Biochemist: The target is a DUF2442 domain-containing protein from Methylococcaceae: MILKITHIEHVQTYLLKLTFNNGTTGIVDVIQSLWGEVFEPLRNLELFNQFRLDPELGTIAWPNGADLAPEYLYQLMISGHSADCNTYSDET

The starting design is an 89-residue minibinder: RLIELFKALSIEDKEEYAKIQKKRFERMRDEEFKKRVEEYVEKMSKLSEEKQEELIEILENKFGNSPEEFQFILHILAFLWEKRKKASQ

Modelled complex:
């Protein structure tokens, strides 16, 4: 099964709540991803806020041609503290 | 592991995935990135499948910390598979 994003909720600033086609969901902070030629401009929230879910790509895309691989976002979600209810509370 | 995720796909899913990667590649505005993808695919396409997989694992261990590095590896996986499939037919 090809990993795809099925829903995006904008939480605030660079925080996105993503739902994947495998039923997982979590919040990712993408600010650390916004470097390099196509991603640096997305640090401007006016451009960042124009994201949309591209159904042909199955992922988030921006008007300047940038997109993020679902595999990257999934890894970011897992490594960046997902909202997993099994995580004990003293880690904050 | 990206290589293991790709290998687990059915042939139909691999074909769909390669189409998605082509669309993403065509949208990419960083021409230096695109040239490097094409150069790696061309050079690696002359190697055996076993050697290609070894090099992809090396790339995953060295790269894969940024969205561009992930995209690079995903393009290589999909485009090499597609070239190899055509050569076997």
């Amino acid at each position: 099964m090809i990993l795809k994003i099925t829903h995006i909720e904008h939480v605030q600033t660079y925080l996105l709540k993503l739902t994947f086609n495998n039923g997982t969901t979590g919040i990712v902070d993408v600010i650390q991803s916004l470097w390099g030629e196509v991603f640096e401009p997305l640090r401007n929230l006016e451009l960042f806020n124009q994201f949309r879910l591209d159904p042909e790509l199955g992922t988030i895309a921006w008007p300047n041609g940038a997109d993020l691989a679902p595999e990257y976002l999934y890894q970011l979600m897992i490594s960046g503290h997902s909202a997993d209810c099994n995580t004990y509370s003293d880690e904050t | 592991r990206l290589i293991e995720l790709f290998k687990a796909l059915s042939i139909e899913d691999k074909e769909e995935y390669a189409k998605i990667q082509k669309k993403r590649f065509e949208r990419m505005r960083d021409e230096e990135f695109k040239k490097r993808v094409e150069e790696y695919v061309e050079k690696m396409s002359k190697l055996s499948e076993e050697k290609q997989e070894e090099l992809i694992e090396i790339l995953e261990n060295k790269f894969g910390n940024s969205p561009e590095e992930f995209q690079f590896i995903l393009h290589i996986l999909a485009f090499l598979w597609e070239k190899r499939k055509k050569a076997s037919q």

How does it sit on the target?

Structural biologist: The structures and binding effects here are predictions, so experiments might disagree. On the binder's second helix, Glu16, Lys23 and Arg24 form salt bridges with target Lys4, Glu56 and Asp67, respectively. Binder Tyr17 hydrogen-bonds to target Glu71, and binder Ile20 lies against target Ile2 and Leu57. The following loop reaches target Glu37, Val38 and Asn64, while Pro67 and Phe70 of the binder's fifth helix cover a patch around target Tyr72.

Biochemist: In the first round, would Glu16Pro + Leu74Thr outcompete the starting design?

Structural biologist: No, it is predicted to lose. Binder Pro16 still touches target Ile2 but cannot pair with target Lys4, and proline may strain the second helix. In the fifth helix, Thr74 gives up leucine's faint contact with target Ala69 and Glu71. Either change could be responsible.

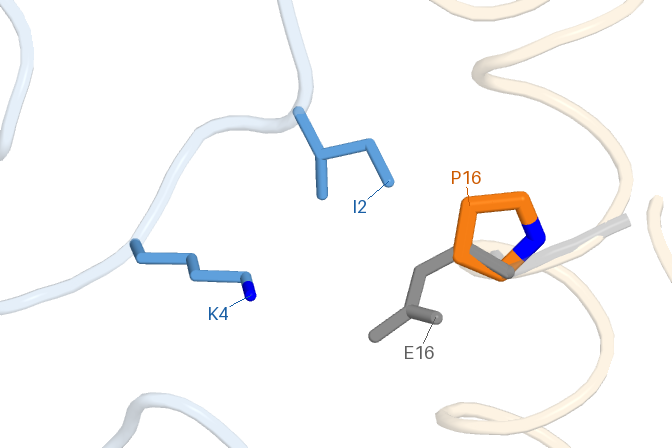
Glu16Pro beside target Ile2 and Lys4, with the old side chain in gray, the new one in orange and target residues in blue. Each close-up shows one of several predicted models, with close polar atoms joined by dashes; the text follows the consensus of the predictions, so the two can differ.

Biochemist: I only want variants that improve binding. Does Leu5Met + Glu32Arg qualify?

Structural biologist: It qualifies; predicted binding goes up, and both changes carry forward. Met5, in the binder's first helix, rests against target Glu71, where leucine had no lasting contact. Arg32, in the third helix, only grazes target Glu37, though a positive charge may suit that acidic neighbor. Their contributions can't be separated.

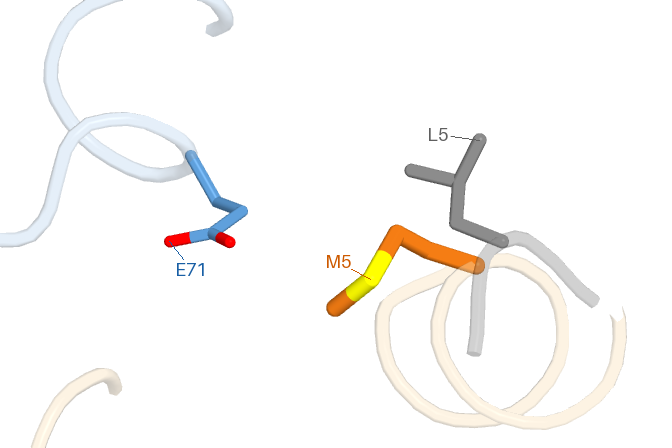
Leu5Met beside target Glu71.

Biochemist: Does Gln71Asn leave the affinity of that new design intact?

Structural biologist: Predicted affinity actually increases, making this the best design so far. Gln71, in the binder's fifth helix, hydrogen-bonded to target Asp67, whereas the shorter asparagine merely brushes target Phe39, Asp67 and Ala69. Binder Arg27 also loses some packing, so these contacts don't explain the gain.

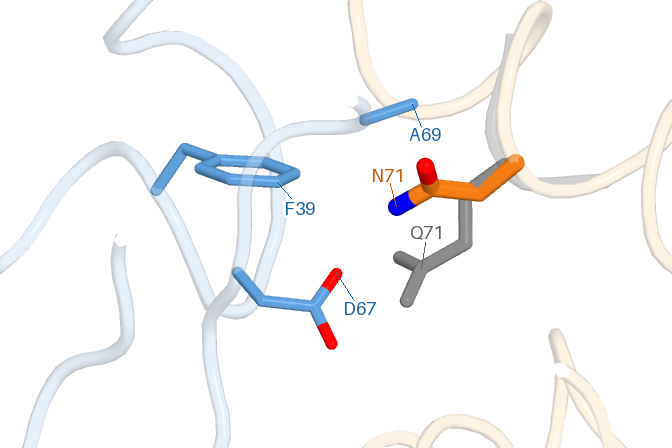
Gln71Asn with target Phe39, Asp67 and Ala69.

Biochemist: Would Arg29Lys + Ile58Arg outcompete the best design so far?

Structural biologist: Plausibly not; they look evenly matched in the predictions, so neither change is kept. In the binder's loop, Lys29 preserves arginine's hydrogen bond to the target Pro63 backbone and its contact with target Asn64. Position 58, in the fourth helix, makes no stable contact either way.

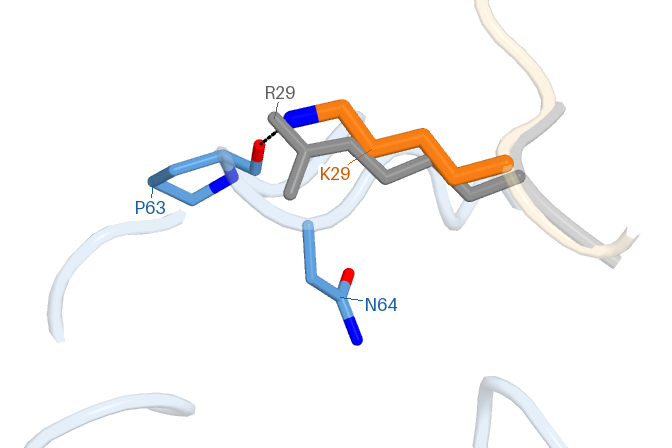
Arg29Lys with target Pro63 and Asn64.

Biochemist: Does Leu9Val + Glu16Asp + Met28Gly qualify as an improvement?

Structural biologist: It doesn't; computed binding goes down. Binder Val9, in a loop, touches target Met1 and now Ile2. Binder Asp16 keeps the salt bridge to target Lys4 but leaves Ile2, and Gly28 has no side chain to lay against target Val38. Lost nonpolar contact or a looser loop could account for the decline.

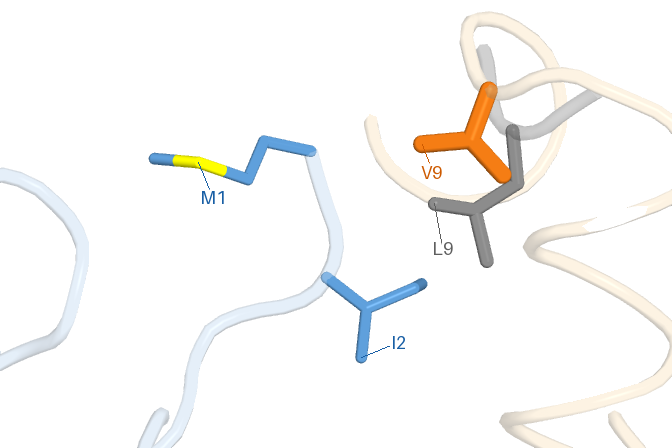
Leu9Val beside target Met1 and Ile2.

Biochemist: Does Asp13Glu + Arg29Lys leave affinity intact?

Structural biologist: Yes, modelled affinity is intact, but without a gain the pair is dropped. Glu13, in the binder's second helix, stays against target Ile2 and adds a hydrogen bond to the target Met1 backbone. Binder Lys29 and Arg27 lose their bonds to the backbone of target Pro63 and Trp62, which may offset that.

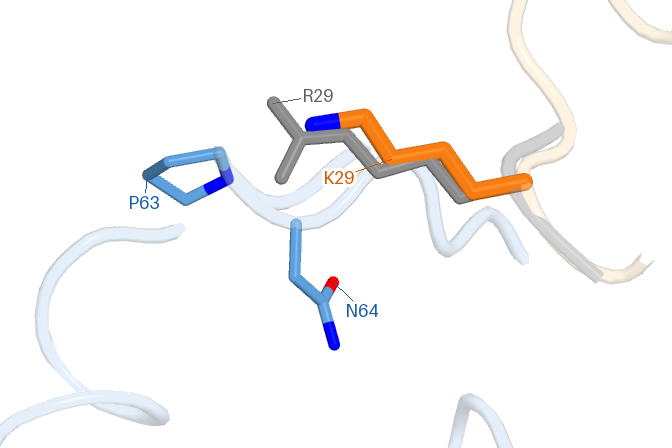
Arg29Lys next to target Pro63 and Asn64.

Biochemist: Would Leu9Phe + Arg29Lys beat the best design so far?

Structural biologist: Probably not; the prediction is roughly a tie, and the design stays as it is. Binder Phe9 trades target Met1 for Ile2, one hydrophobic partner for another, while Lys29 reproduces arginine's contacts with target Pro63 and Asn64.

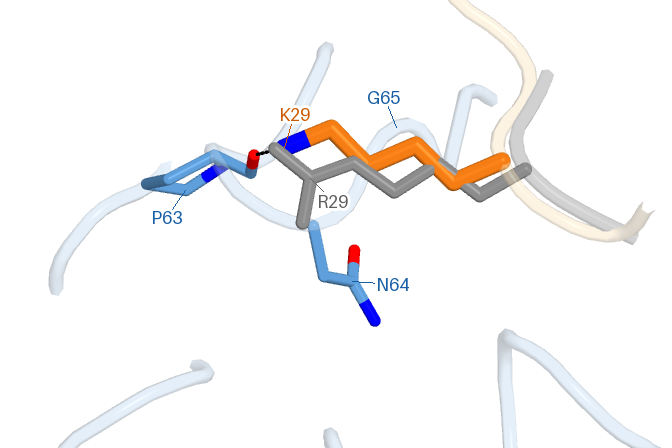
Arg29Lys with target Pro63, Asn64 and Gly65.

Biochemist: Does Leu74Ala earn a place by improving binding?

Structural biologist: It doesn't; predicted binding falls. Binder Leu74 only skims target Ala69 and Glu71, yet with alanine that contact goes, along with binder Leu9's contact with target Met1 and binder Tyr17's hydrogen bond to target Glu71. I infer that leucine's bulk helps position the interface, which would also fit the earlier threonine variant.

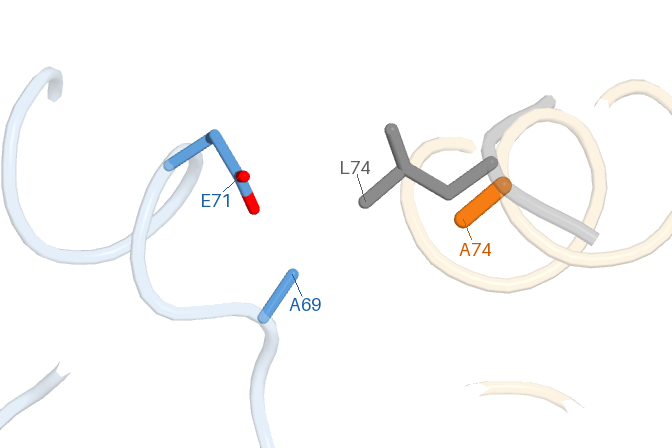
Leu74Ala near target Ala69 and Glu71.

Biochemist: Does affinity hold steady with Glu16Pro + Ile20Val?

Structural biologist: No, predicted affinity drops sharply. Proline again removes the salt bridge to target Lys4, while the smaller binder Val20 still reaches target Leu57. The changes lie about a helical turn apart, so a distorted backbone and thinner packing may compound each other.

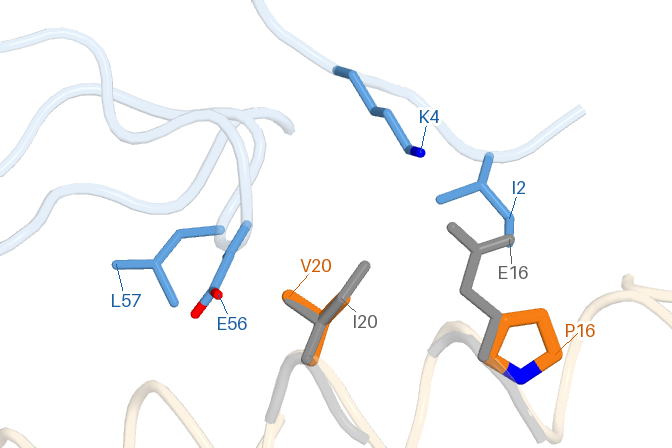
Glu16Pro + Ile20Val with target Ile2, Lys4, Glu56 and Leu57.

Biochemist: Would Tyr17Leu + Arg27Lys + Phe70Met outcompete the best design so far?

Structural biologist: No, it is expected to lose by a wide margin. Binder Leu17 cannot hydrogen-bond to target Glu71 and hardly reaches target Ile2. Lys27, in the second helix, swaps the bond to the target Trp62 backbone for salt bridges with target Asp54 and Glu56, while binder Lys23 loses its own bridge. Binder Met70 retains contact with target Glu71 and Tyr72. The new charge pairs apparently don't repay the losses.

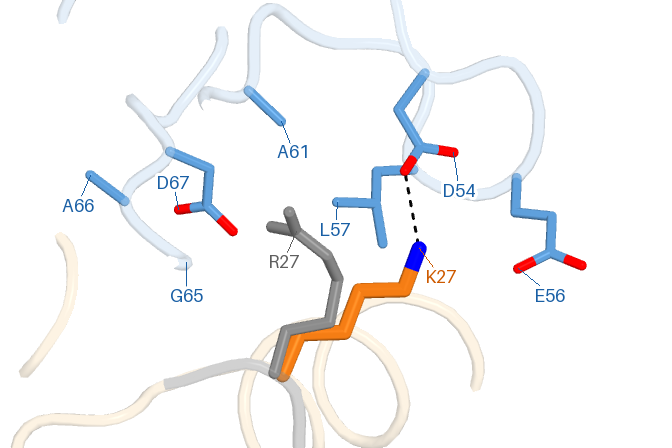
Arg27Lys amid target residues including Asp54, Glu56, Leu57 and Asp67.

Biochemist: Does Leu9Gln + Ile20Val + Arg24Gln qualify as a gain?

Structural biologist: It doesn't; modelled binding goes far down. Binder Gln24 reduces the salt bridge with target Asp67 to a neutral hydrogen bond and no longer touches target Ala69. Binder Tyr17 and Arg27 lose their hydrogen bonds too. Binder Gln9 gains bonds to the backbone of target Met1 and Ile2, and binder Val20 stays on target Leu57. I suspect the missing charge, though Ile20Val has now appeared in two large drops.

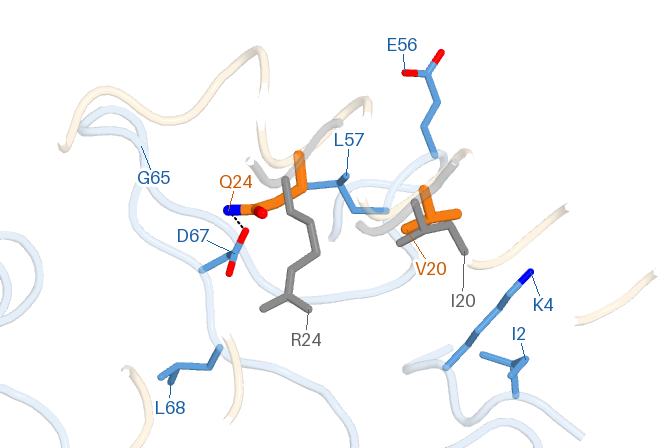
Ile20Val + Arg24Gln with target residues including Ile2, Leu57 and Asp67.

Biochemist: Does Arg32Tyr + Pro67Asn preserve affinity?

Structural biologist: Yes, computed affinity is about the same, so neither change is adopted. Binder Asn67 gives up target Ser33 and Phe39 but keeps Leu68 and Tyr72, and its amide hydrogen-bonds to the target Ala69 backbone, perhaps in compensation. Neither residue at binder position 32 has a consistent partner in this comparison.

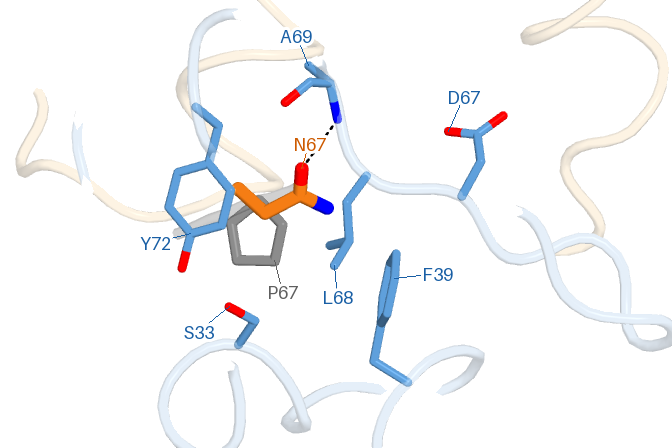
Pro67Asn with target residues including Ser33, Phe39, Leu68, Ala69 and Tyr72.

Biochemist: Would Tyr17Phe + Arg27Lys + Pro67Phe win against the best design so far?

Structural biologist: No, it is predicted to lose heavily. Binder Phe17 keeps target Ile2 but lacks the hydroxyl that bonded to target Glu71, and binder Leu2 and Met5 leave that glutamate too. Binder Lys27 again abandons target Trp62, here for Asp54, and bulky binder Phe67 exchanges target Ser33 for Ala69. Tyr17 and Arg27 have only been replaced together, so I can't divide the blame.

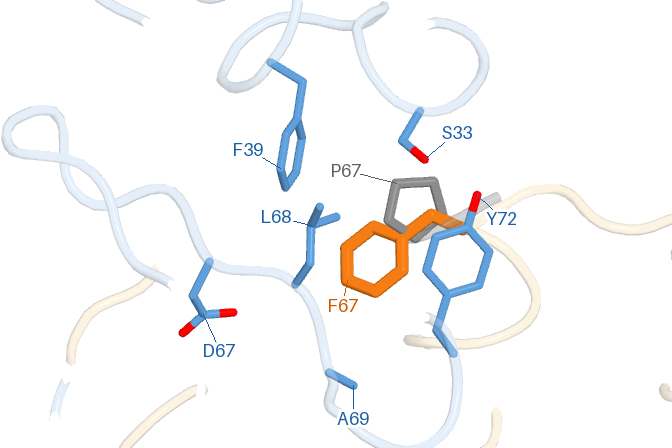
Pro67Phe with target residues including Ser33, Phe39, Ala69 and Tyr72.

Biochemist: Does Leu9Phe + Asp30Ser + Phe72Met make the cut for improved binding?

Structural biologist: It does; predicted binding rises, and all three changes carry forward. In the binder's loop, Asp30 sat close to the similarly negative target Glu37, and neutral Ser30 hydrogen-bonds to it instead. Binder Phe9 covers both target Met1 and Ile2, while binder position 72 remains without a regular partner. Binder Glu68 and Phe70 also pick up target Phe39 and Ala69, respectively. Relieved repulsion is a plausible reason, but this round doesn't isolate it.

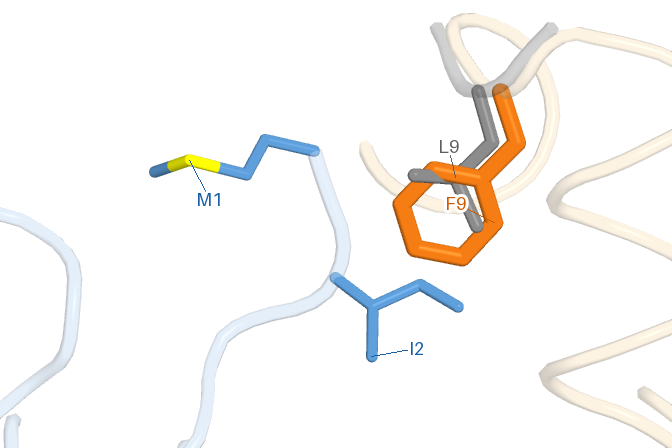
Leu9Phe beside target Met1 and Ile2.

Biochemist: Does Glu16Asp + Ile20Lys + Arg29Tyr leave that design's affinity intact?

Structural biologist: No, expected affinity drops steeply. Binder Lys20 forfeits the hydrophobic contact with target Leu57 and puts a positive charge near target Lys4, just as binder Asp16 loses the salt bridge there. Binder Tyr29 lets go of target Pro63 and Asn64. Turning attraction into repulsion probably contributes.

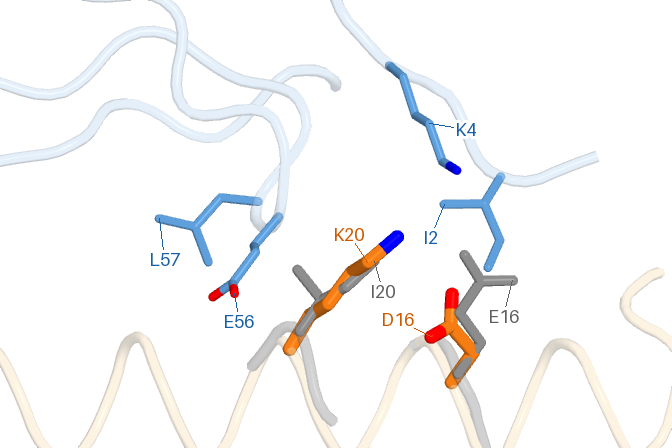
Glu16Asp + Ile20Lys with target Ile2, Lys4, Glu56 and Leu57.

Biochemist: Would Asp13Glu + Glu68Asp outcompete the best design so far?

Structural biologist: Plausibly not; they are modelled as evenly matched, so the pair is left out. Both changes conserve charge and contacts, with binder position 13 against target Ile2 and position 68, in the fifth helix, against target Phe39. A salt bridge appears between binder Arg32 and target Glu37 without evident benefit.

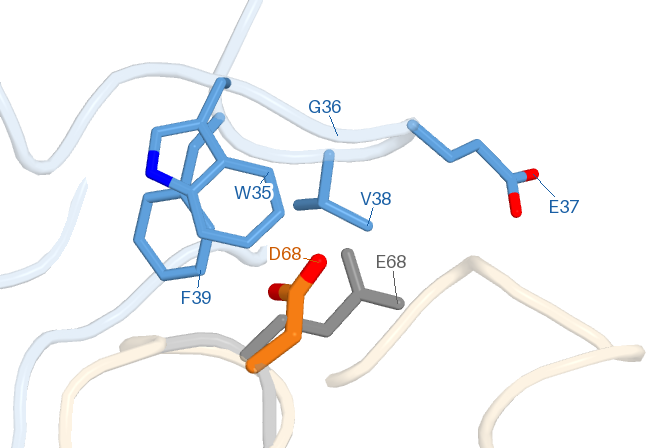
Glu68Asp beside the target stretch from Trp35 to Phe39.

Biochemist: Which design comes out best overall?

Structural biologist: The one carrying Leu5Met + Leu9Phe + Asp30Ser + Glu32Arg + Gln71Asn + Phe72Met. It is predicted to bind far better than the start, with a confidently modelled interface in which binder Asn71 now hydrogen-bonds to both the side chain and backbone of target Asp67. Its sequence is: RLIEMFKAFSIEDKEEYAKIQKKRFERMRSERFKKRVEEYVEKMSKLSEEKQEELIEILENKFGNSPEEFNMILHILAFLWEKRKKASQ

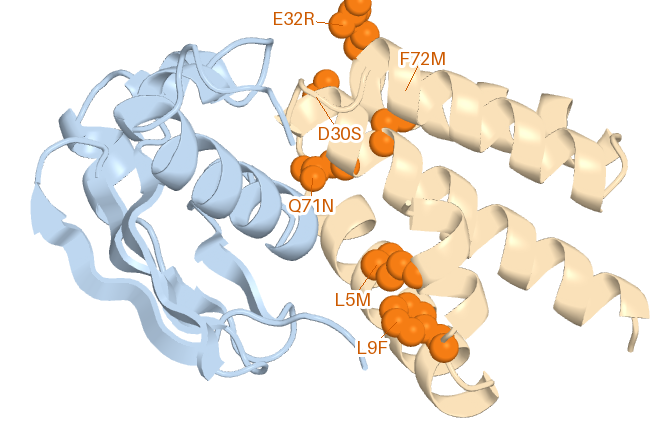
The whole final complex, with the target in pale blue, the binder in pale orange and side chains that differ from the start as orange spheres.

Biochemist: So what does this target want from a binder?

Structural biologist: The predictions favor a second helix that matches the target's charges around a hydrophobic center: glutamate at 16 for target Lys4, lysine at 23 for target Glu56, arginine at 24 for target Asp67, and isoleucine at 20 for target Leu57. They also favor tyrosine at 17 and arginine at 27 as hydrogen-bond donors to target Glu71 and the Trp62 backbone, although most of this evidence comes from combined changes.

Around that helix, the favored binder has hydrophobic side chains at 5, 9, 28 and 70, leucine at 74, the short amide of asparagine at 71, and a small neutral donor at 30. Positions 13 and 68 seem to accept either acidic residue, 29 accepts lysine, and 67 accepts asparagine.

The predictions argue against proline at 16, shrinking the binder's side chains at 20, 28 or 74, and placing like charges beside target Lys4 or Glu37.